Fitting a nanobody to a Penicillium SnoaL-like protein

The site on this Penicillium SnoaL-like domain-containing protein posed a mixed chemical problem. A binder had to cover aromatic side chains, accommodate both acids and bases nearby, and find partners for the backbone of a glycine-rich loop.

Target: MADAAMAAYDRTMALPAVLTPALDTREAIADALHRFMLGMDTNDAELFDSAFTEDVKWDLFGRQMNSLKEVHTECFDKTIIHLDTTHYVTSVRINVAESGTEASLSCLYNAKHYRLGTGIDPKAPWFWTGGTYYLDIVKVESEGLWKIKFYKMRKMWIEGDFEVMGHGPKKD

Starting nanobody: DVQLQASGGGSVQAGGSLRLSCVASQNVSSFVLVGWYRQVPGSQRERVALILYDLIELAGSVEGRFTISRDNAKNSIYLQMNNLKPEDSAVYYCRAYSGESYWGQGTQVTVSS

This is the structural model for those sequences.
């Protein structure tokens, strides 16, 4: 990420992964999803990573990643940080297992994407998609957080320009 | 560093078929976006067919005639061009994106009436 783009974020205003006072169980489970979304949309690597177990599995249209390291390298570093995005999640439903330490979450999402630095230009190309997320989430007692161990996305619709998703830093 | 080698161009009469290939020097399975573009002299390079993850987008002018595919085992991206028309004549470039864009050197397609 270029220094100018990094200067657009004031990290002193970001909220930490562990919120105070402690969240109720269902709020804490939902917060794993919120850390995921805000980590992406604010280009906050620490917050993004806090949402996942080290051995998280992602299922994106049959493209599978099987660790946080792989997810961070292949998605966060290569794609997410090159975009201006907002991800909106709604219709959140949470089921907590009898153990009290495991949960499942489903929701609707939609996400609008622009090339980094162009999101305020009303003529800039965009890519927009919506669908459903499914998450398996576990309580990580040593960190005081619930974390996503499995994430599956099902796209229901897409609009816009595929080129937006393949835009890295401009050269020439 | 990823290098792409495009091939399969040539001359063909209208109505004919060609298959373009693009071989990557590294695994194609990690690319977020792959595709084919084309350019005639004096014009901007235009997209022809893209794969974004497993979603396919075709330019309207080639829908029903062209198909794009990826073969991860062969590190290759293909463009099958059927029912070719003179307006399809161009240099065709393959592209792969994974954090950066990589381009093939181009392969000429010439369609005669």
């Amino acid at each position: 990420m270029a220094d100018a783009a990094m200067a657009a974020y004031d990290r002193t205003m970001a909220l930490p992964a562990v919120l105070t006072p402690a969240l109720d169980t269902r709020e804490a489970i939902a917060d794993a999803l919120h850390r995921f979304m805000l980590g992406m949309d604010t280009n906050d690597a620490e917050l993004f990573d806090s949402a996942f177990t080290e051995d998280v599995k992602w299922d994106l249209f049959g493209r599978q990643m099987n660790s946080l390291k792989e997810v961070h390298t292949e998605c966060f570093d290569k794609t997410i940080i090159h975009l201006d995005t907002t991800h909106y999640v709604t219709s959140v439903r949470i089921n907590v297992a009898e153990s009290g330490t495991e949960a499942s979450l489903s929701c609707l999402y939609n996400a609008k994407h622009y090339r980094l630095g162009t999101g305020i230009d009303p003529k800039a190309p965009w890519f927009w998609t919506g669908g459903t997320y499914y998450l398996d989430i576990v309580k990580v007692e040593s960190e005081g957080l619930w974390k996503i161990k499995f994430y599956k996305m099902r796209k229901m619709w897409i609009e816009g320009d595929f080129e937006v998703m393949g835009h890295g830093p401009k050269k020439d | 560093d990823v290098q792409l080698q495009a091939s399969g161009g040539g001359s063909v009469q209208a109505g004919g078929s060609l298959r373009l290939s693009c071989v990557a020097s590294q695994n194609v399975s990690s690319f977020v976006l792959v595709g084919w573009y084309r350019q005639v002299p004096g014009s901007q390079r235009e997209r022809v067919a893209l794969i974004l993850y497993d979603l396919i987008e075709l330019a309207g002018s080639v829908e029903g005639r062209f198909t794009i595919s990826r073969d991860n085992a062969k590190n290759s991206i293909y463009l099958q061009m059927n029912n070719l028309k003179p307006e399809d004549s161009a240099v065709y470039y393959c592209r792969a994106y994974s954090g950066e864009s990589y381009w093939g050197q181009g392969t000429q397609v010439t369609v005669s009436s």

Every structure and binding effect here was computed, not measured. Numbering runs sequentially along each chain, without an antibody scheme.

Initially, the binder's CDR2 covered target Phe61, Phe127 and Phe162, while binder Tyr37, Arg47 and Arg95 surrounded target Glu163. Each design made two edits to the best binder so far, the baseline.

I56F and R95M came first. Binder Ile56 grazed target Phe162, while Arg95 formed a salt bridge with target Glu163 and hydrogen-bonded to the Gly166 backbone. Predicted binding held, and the baseline stayed. Phe56 remained peripheral and Met95 had no lasting contact, so the contacts did not explain why losing the bridge was tolerated.

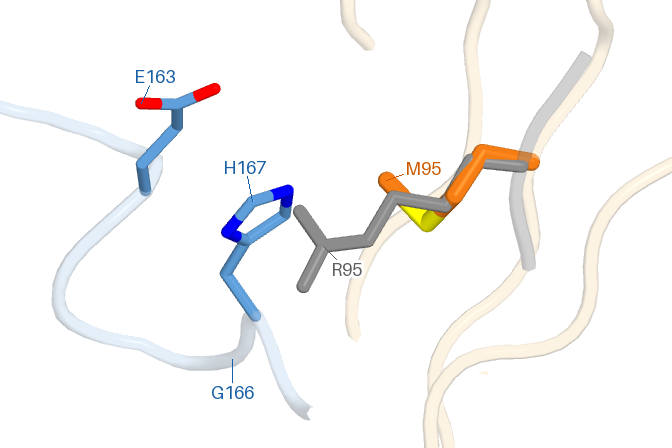
R95M beside target Glu163 and Gly166, with the old side chain gray, the new one orange and target residues blue. Only one of the repeated predictions is pictured each time, with dashes for its possible hydrogen bonds; only those that persist from model to model count as bonds in the text.

Y53R and S98D changed a tyrosine resting against target Phe61 and Arg63 and a serine skimming Glu74 and Lys78. Modelled binding was greatly diminished. No reliable pose emerged. Arginine near target Arg63 may have been repelled, though either edit could have been responsible.

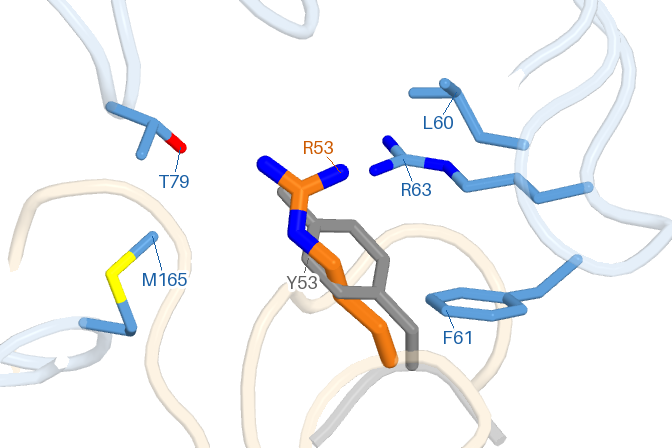
Y53R laid onto the baseline pose near target Phe61 and Arg63.

D54E lengthened an aspartate lying against target Phe61, and G99N replaced a glycine brushing target Lys78, Gly168 and Pro169. Introducing them decreased predicted affinity. Glu54 still met target Phe61 and Asn99 remained marginal, leaving no clear explanation.

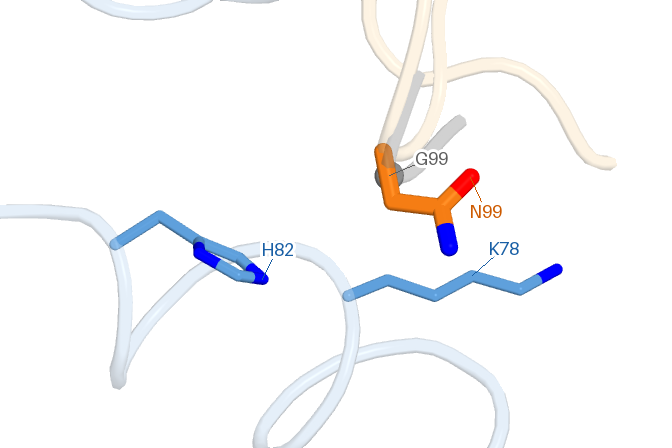
G99N beside target Lys78 and His82.

L55M and E57Q altered two residues touching target Phe162, with Leu55 also contacting target Lys155 and Ile158. This design performed better than the baseline in the prediction, and both edits were kept. Met55 additionally reached target Phe61, Gln57 hydrogen-bonded to the target backbone at Gly160 and Phe162, and binder Asp54 gained a salt bridge to target Lys155. Flexible methionine probably fitted the patch better, and glutamine can donate hydrogen bonds that glutamate cannot.

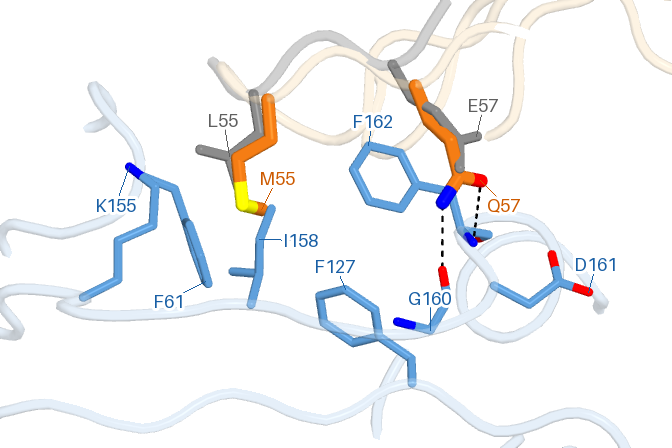
L55M and E57Q among target Phe61, Lys155, Gly160 and Phe162.

D54G and Q57Y replaced the partners of target Lys155 and of that backbone stretch. The design likely ranked far below the baseline as a binder. Neither new residue held a steady contact and the pose shifted, suggesting that one or both polar links had positioned CDR2.

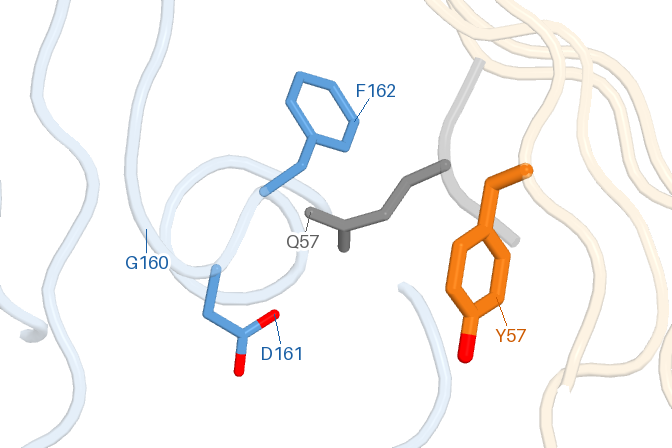
Q57Y beside target Gly160, Asp161 and Phe162.

S30T and L33R edited CDR1, where Ser30 lightly touched target Glu74 and Leu33 skirted target Phe162, Glu163 and Gly166. The computed hold was much looser. With no dependable pose the cause was uncertain, but arginine may have crowded the binder's other arginines around target Glu163.

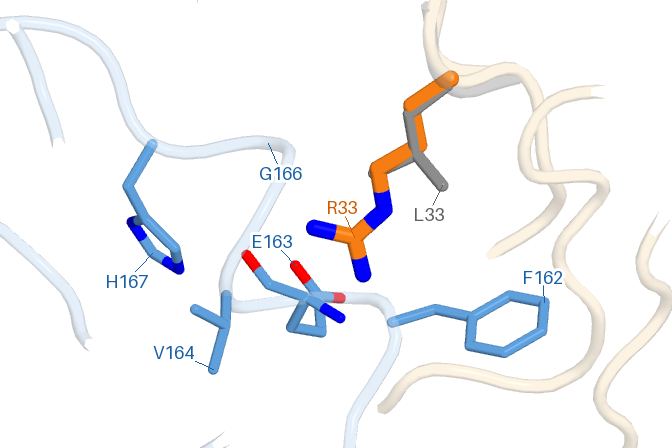
L33R laid onto the baseline pose near target Phe162, Glu163 and Gly166.

S29R replaced a serine grazing target Arg63, and D54K reversed the charge paired with target Lys155. Predicted binding worsened sharply. The binder sat differently, with Arg29 unengaged and Lys54 just brushing target Phe61. Turning an attraction into a repulsion plausibly contributed.

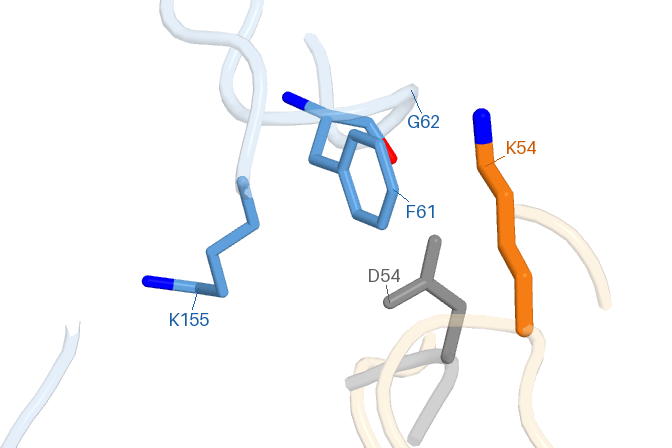
D54K beside target Phe61 and Lys155.

L33G and S101G removed two side chains lightly touching target Gly166, the leucine also bordering Phe162 and Glu163. Modelled binding was much weaker, and no trustworthy pose was found. The glycines may have loosened the loops, or Leu33 may have supported neighbouring binder residues.

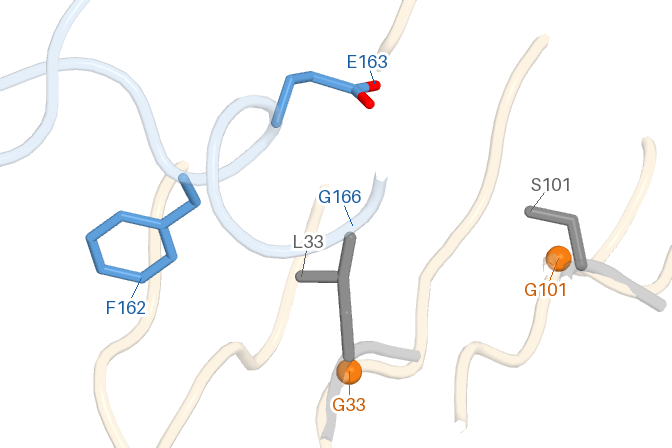
L33G and S101G laid onto the baseline pose near target Phe162, Glu163 and Gly166.

Y53A trimmed the ring lying on target Phe61, while S98N changed the serine near target Glu74 and Lys78. These edits lowered expected affinity. Ala53 made no stable contact, Asn98 only skimmed target Lys78, and binder Asp54 lost its salt bridge. The ring probably supplied packing and helped orient its neighbour.

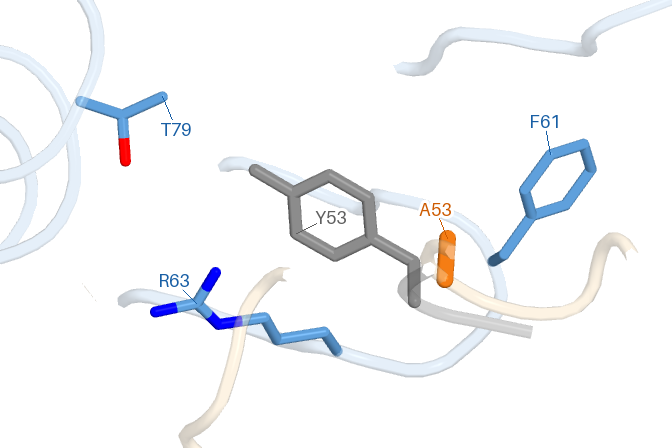
Y53A beside target Phe61 and Arg63.

S29K and S98D put charges on serines at the fringe of target Arg63 and of Glu74 and Lys78, respectively. The design was predicted to outperform the baseline and replaced it. Lys29 found no steady partner, but Asp98 settled against target Lys78. That lysine also gained a hydrogen bond from the binder's Ser30 backbone, and binder Val32 packed against it and Thr79. Acid near lysine plausibly helped, and the earlier loss with S98D now pointed toward Y53R.

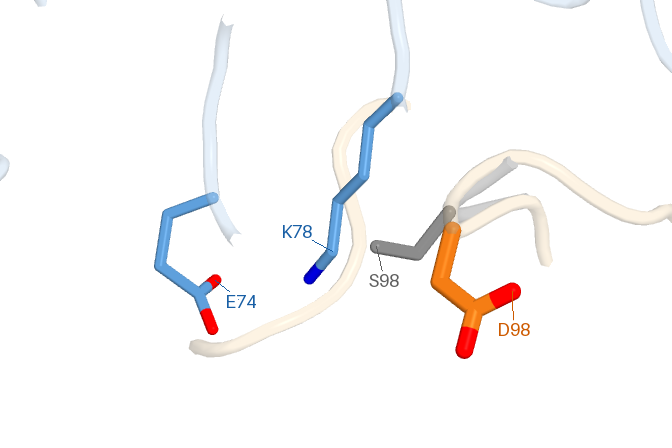
S98D beside target Glu74 and Lys78.

S101E and Y102E changed a serine sharing backbone hydrogen bonds with target Pro169 and Lys171 and a tyrosine leaning on Lys171. The binder likely ranked above the baseline, and both edits were carried forward. Glu101 made only glancing contacts, but Glu102 formed a salt bridge with target Lys171. Binder Asp98 and Arg47 gained bridges to target Lys78 and Glu163, respectively. Negative charge apparently suited this lysine-rich edge.

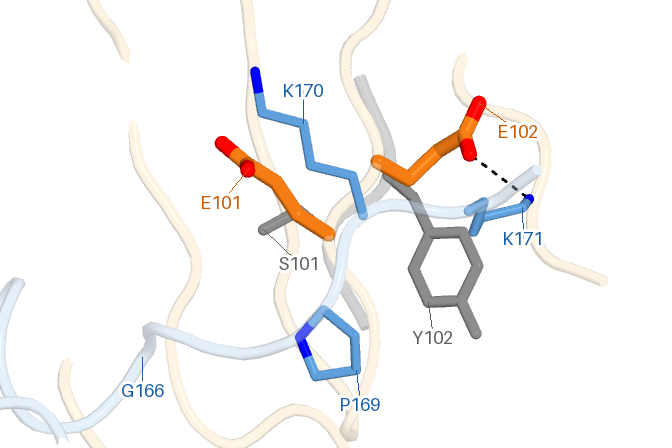
S101E and Y102E beside target Pro169, Lys170 and Lys171.

L52Y enlarged a leucine nestled against target Phe127, Phe162 and Met165, and D98K reversed the acid paired with target Lys78. The predicted grip was far looser. Tyr52 kept the same partners, whereas Lys98 lost the bridge. Repulsion from target Lys78 was a likely cause, though tyrosine's bulk could also have mattered.

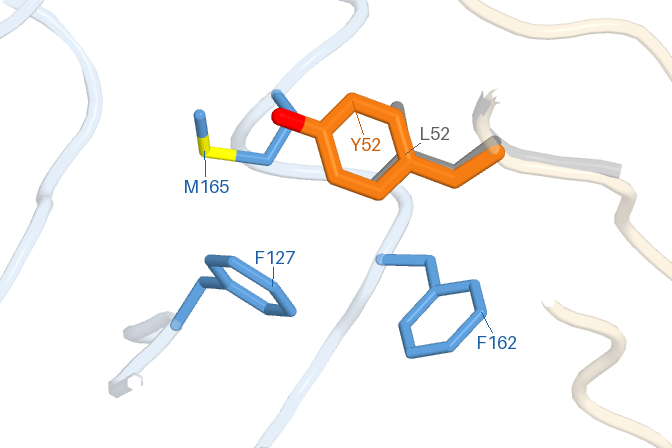
L52Y against target Phe127, Phe162 and Met165.

L50K and Y53K replaced a leucine on target Phe162 and the tyrosine on target Phe61 and Arg63. Computed binding worsened greatly. There was no reliable pose to inspect, but burying charges on this largely nonpolar surface was probably costly.

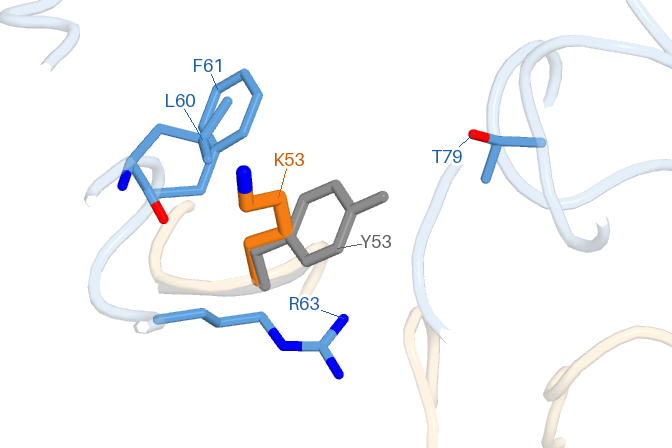
Y53K laid onto the baseline pose near target Phe61 and Arg63.

V32A shortened the valine against target Lys78 and Thr79, and I56L reshaped a residue grazing target Phe162. Modelled binding fell steeply. Ala32 merely brushed target Thr79 and Leu56 stayed peripheral, while binder Leu33 and Met55 lost packing on target Glu163 and Phe61, respectively. Valine may have helped seat the wider interface, but its effect was not isolated.

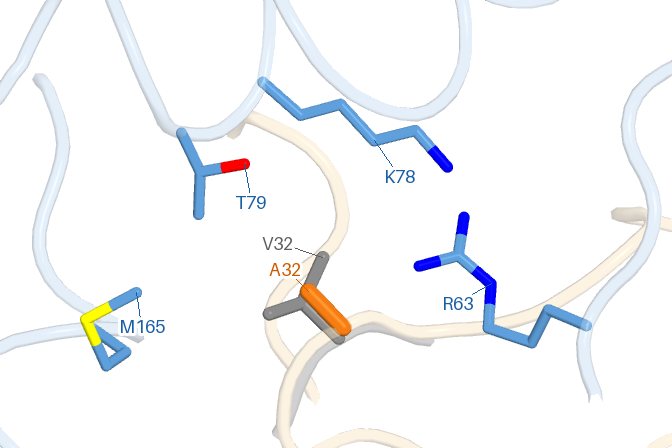
V32A beside target Lys78 and Thr79.

L52N and D54S changed the leucine on target Phe127, Phe162 and Met165 and the aspartate bridging to target Lys155. They decreased predicted affinity substantially. Asn52 no longer reached target Phe127, Ser54 made no bridge, and binder Tyr53 slipped off target Phe61. Lost nonpolar cover and lost charge pairing could both have contributed.

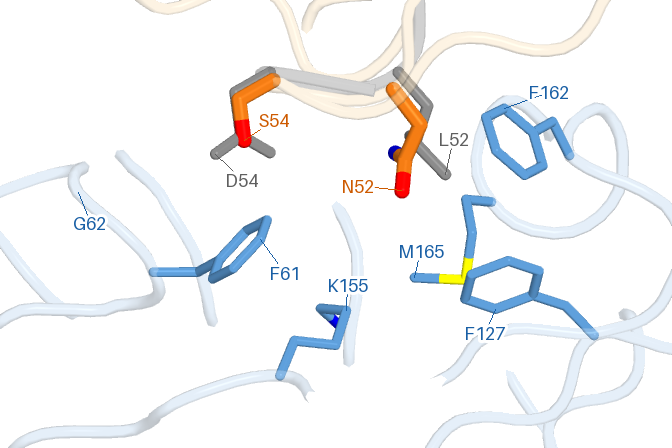
L52N and D54S among target Phe61, Phe127, Lys155 and Phe162.

S30N and G99Y replaced a serine whose backbone bonded to target Lys78 and a glycine skimming target Lys78, His82 and Pro169. The design performed worse than the baseline in the model. Asn30 kept the bond and Tyr99 lay against target Lys78 and His82. However, binder Asp1 lost a salt bridge to target Lys171, and binder Tyr97 lost a hydrogen bond to the target's Lys78 backbone. The added bulk may have displaced better interactions.

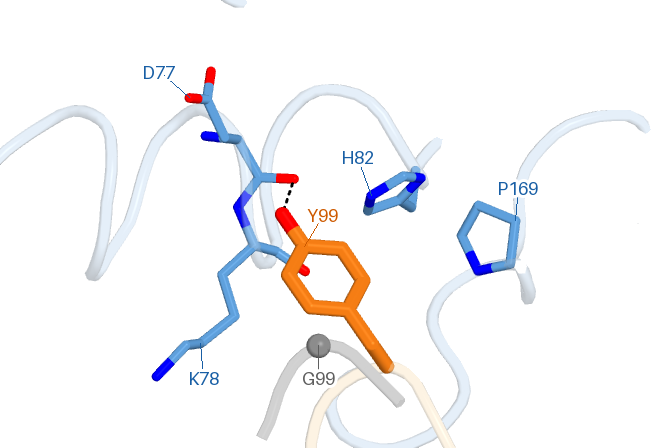
G99Y beside target Lys78 and His82.

The best design overall carried S29K, L55M, E57Q, S98D, S101E and Y102E. It was predicted to bind far better than the starting nanobody, with moderate confidence in the modelled interface.

Final nanobody: DVQLQASGGGSVQAGGSLRLSCVASQNVKSFVLVGWYRQVPGSQRERVALILYDMIQLAGSVEGRFTISRDNAKNSIYLQMNNLKPEDSAVYYCRAYDGEEEWGQGTQVTVSS

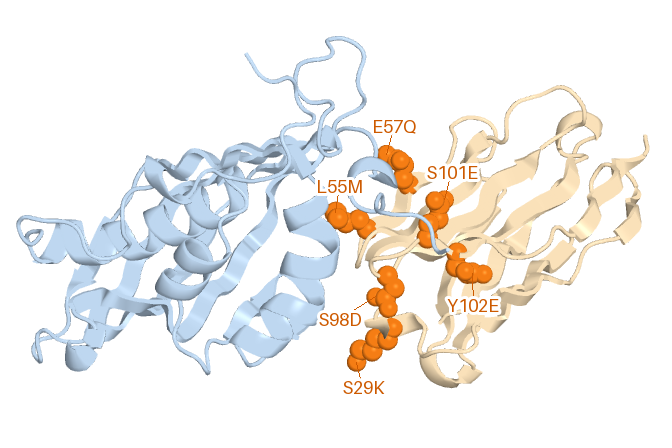
The final complex, with the target pale blue, the binder pale orange and the changed side chains as orange spheres.

Because edits came in pairs, single-position preferences remained inferences. The predictions favored nonpolar or aromatic binder residues over the target's phenylalanines, namely Leu50, Leu52, Tyr53 and Met55. Around that core they favored binder Asp54 facing target Lys155, a hydrogen-bond donor at 57 for the target backbone, valine at 32, and acids at 98 and 102 facing target Lys78 and Lys171. Binder Tyr37, Arg47, Arg95 and Tyr97 held the target stretch from Asp161 to Gly168, although Arg95 appeared replaceable in the starting design. The predictions disfavored designs with positive charge at binder positions 50, 53, 54 or 98, smaller side chains at 32 or 53, arginine or glycine at 33, tyrosine or asparagine at 52, or added bulk at 99.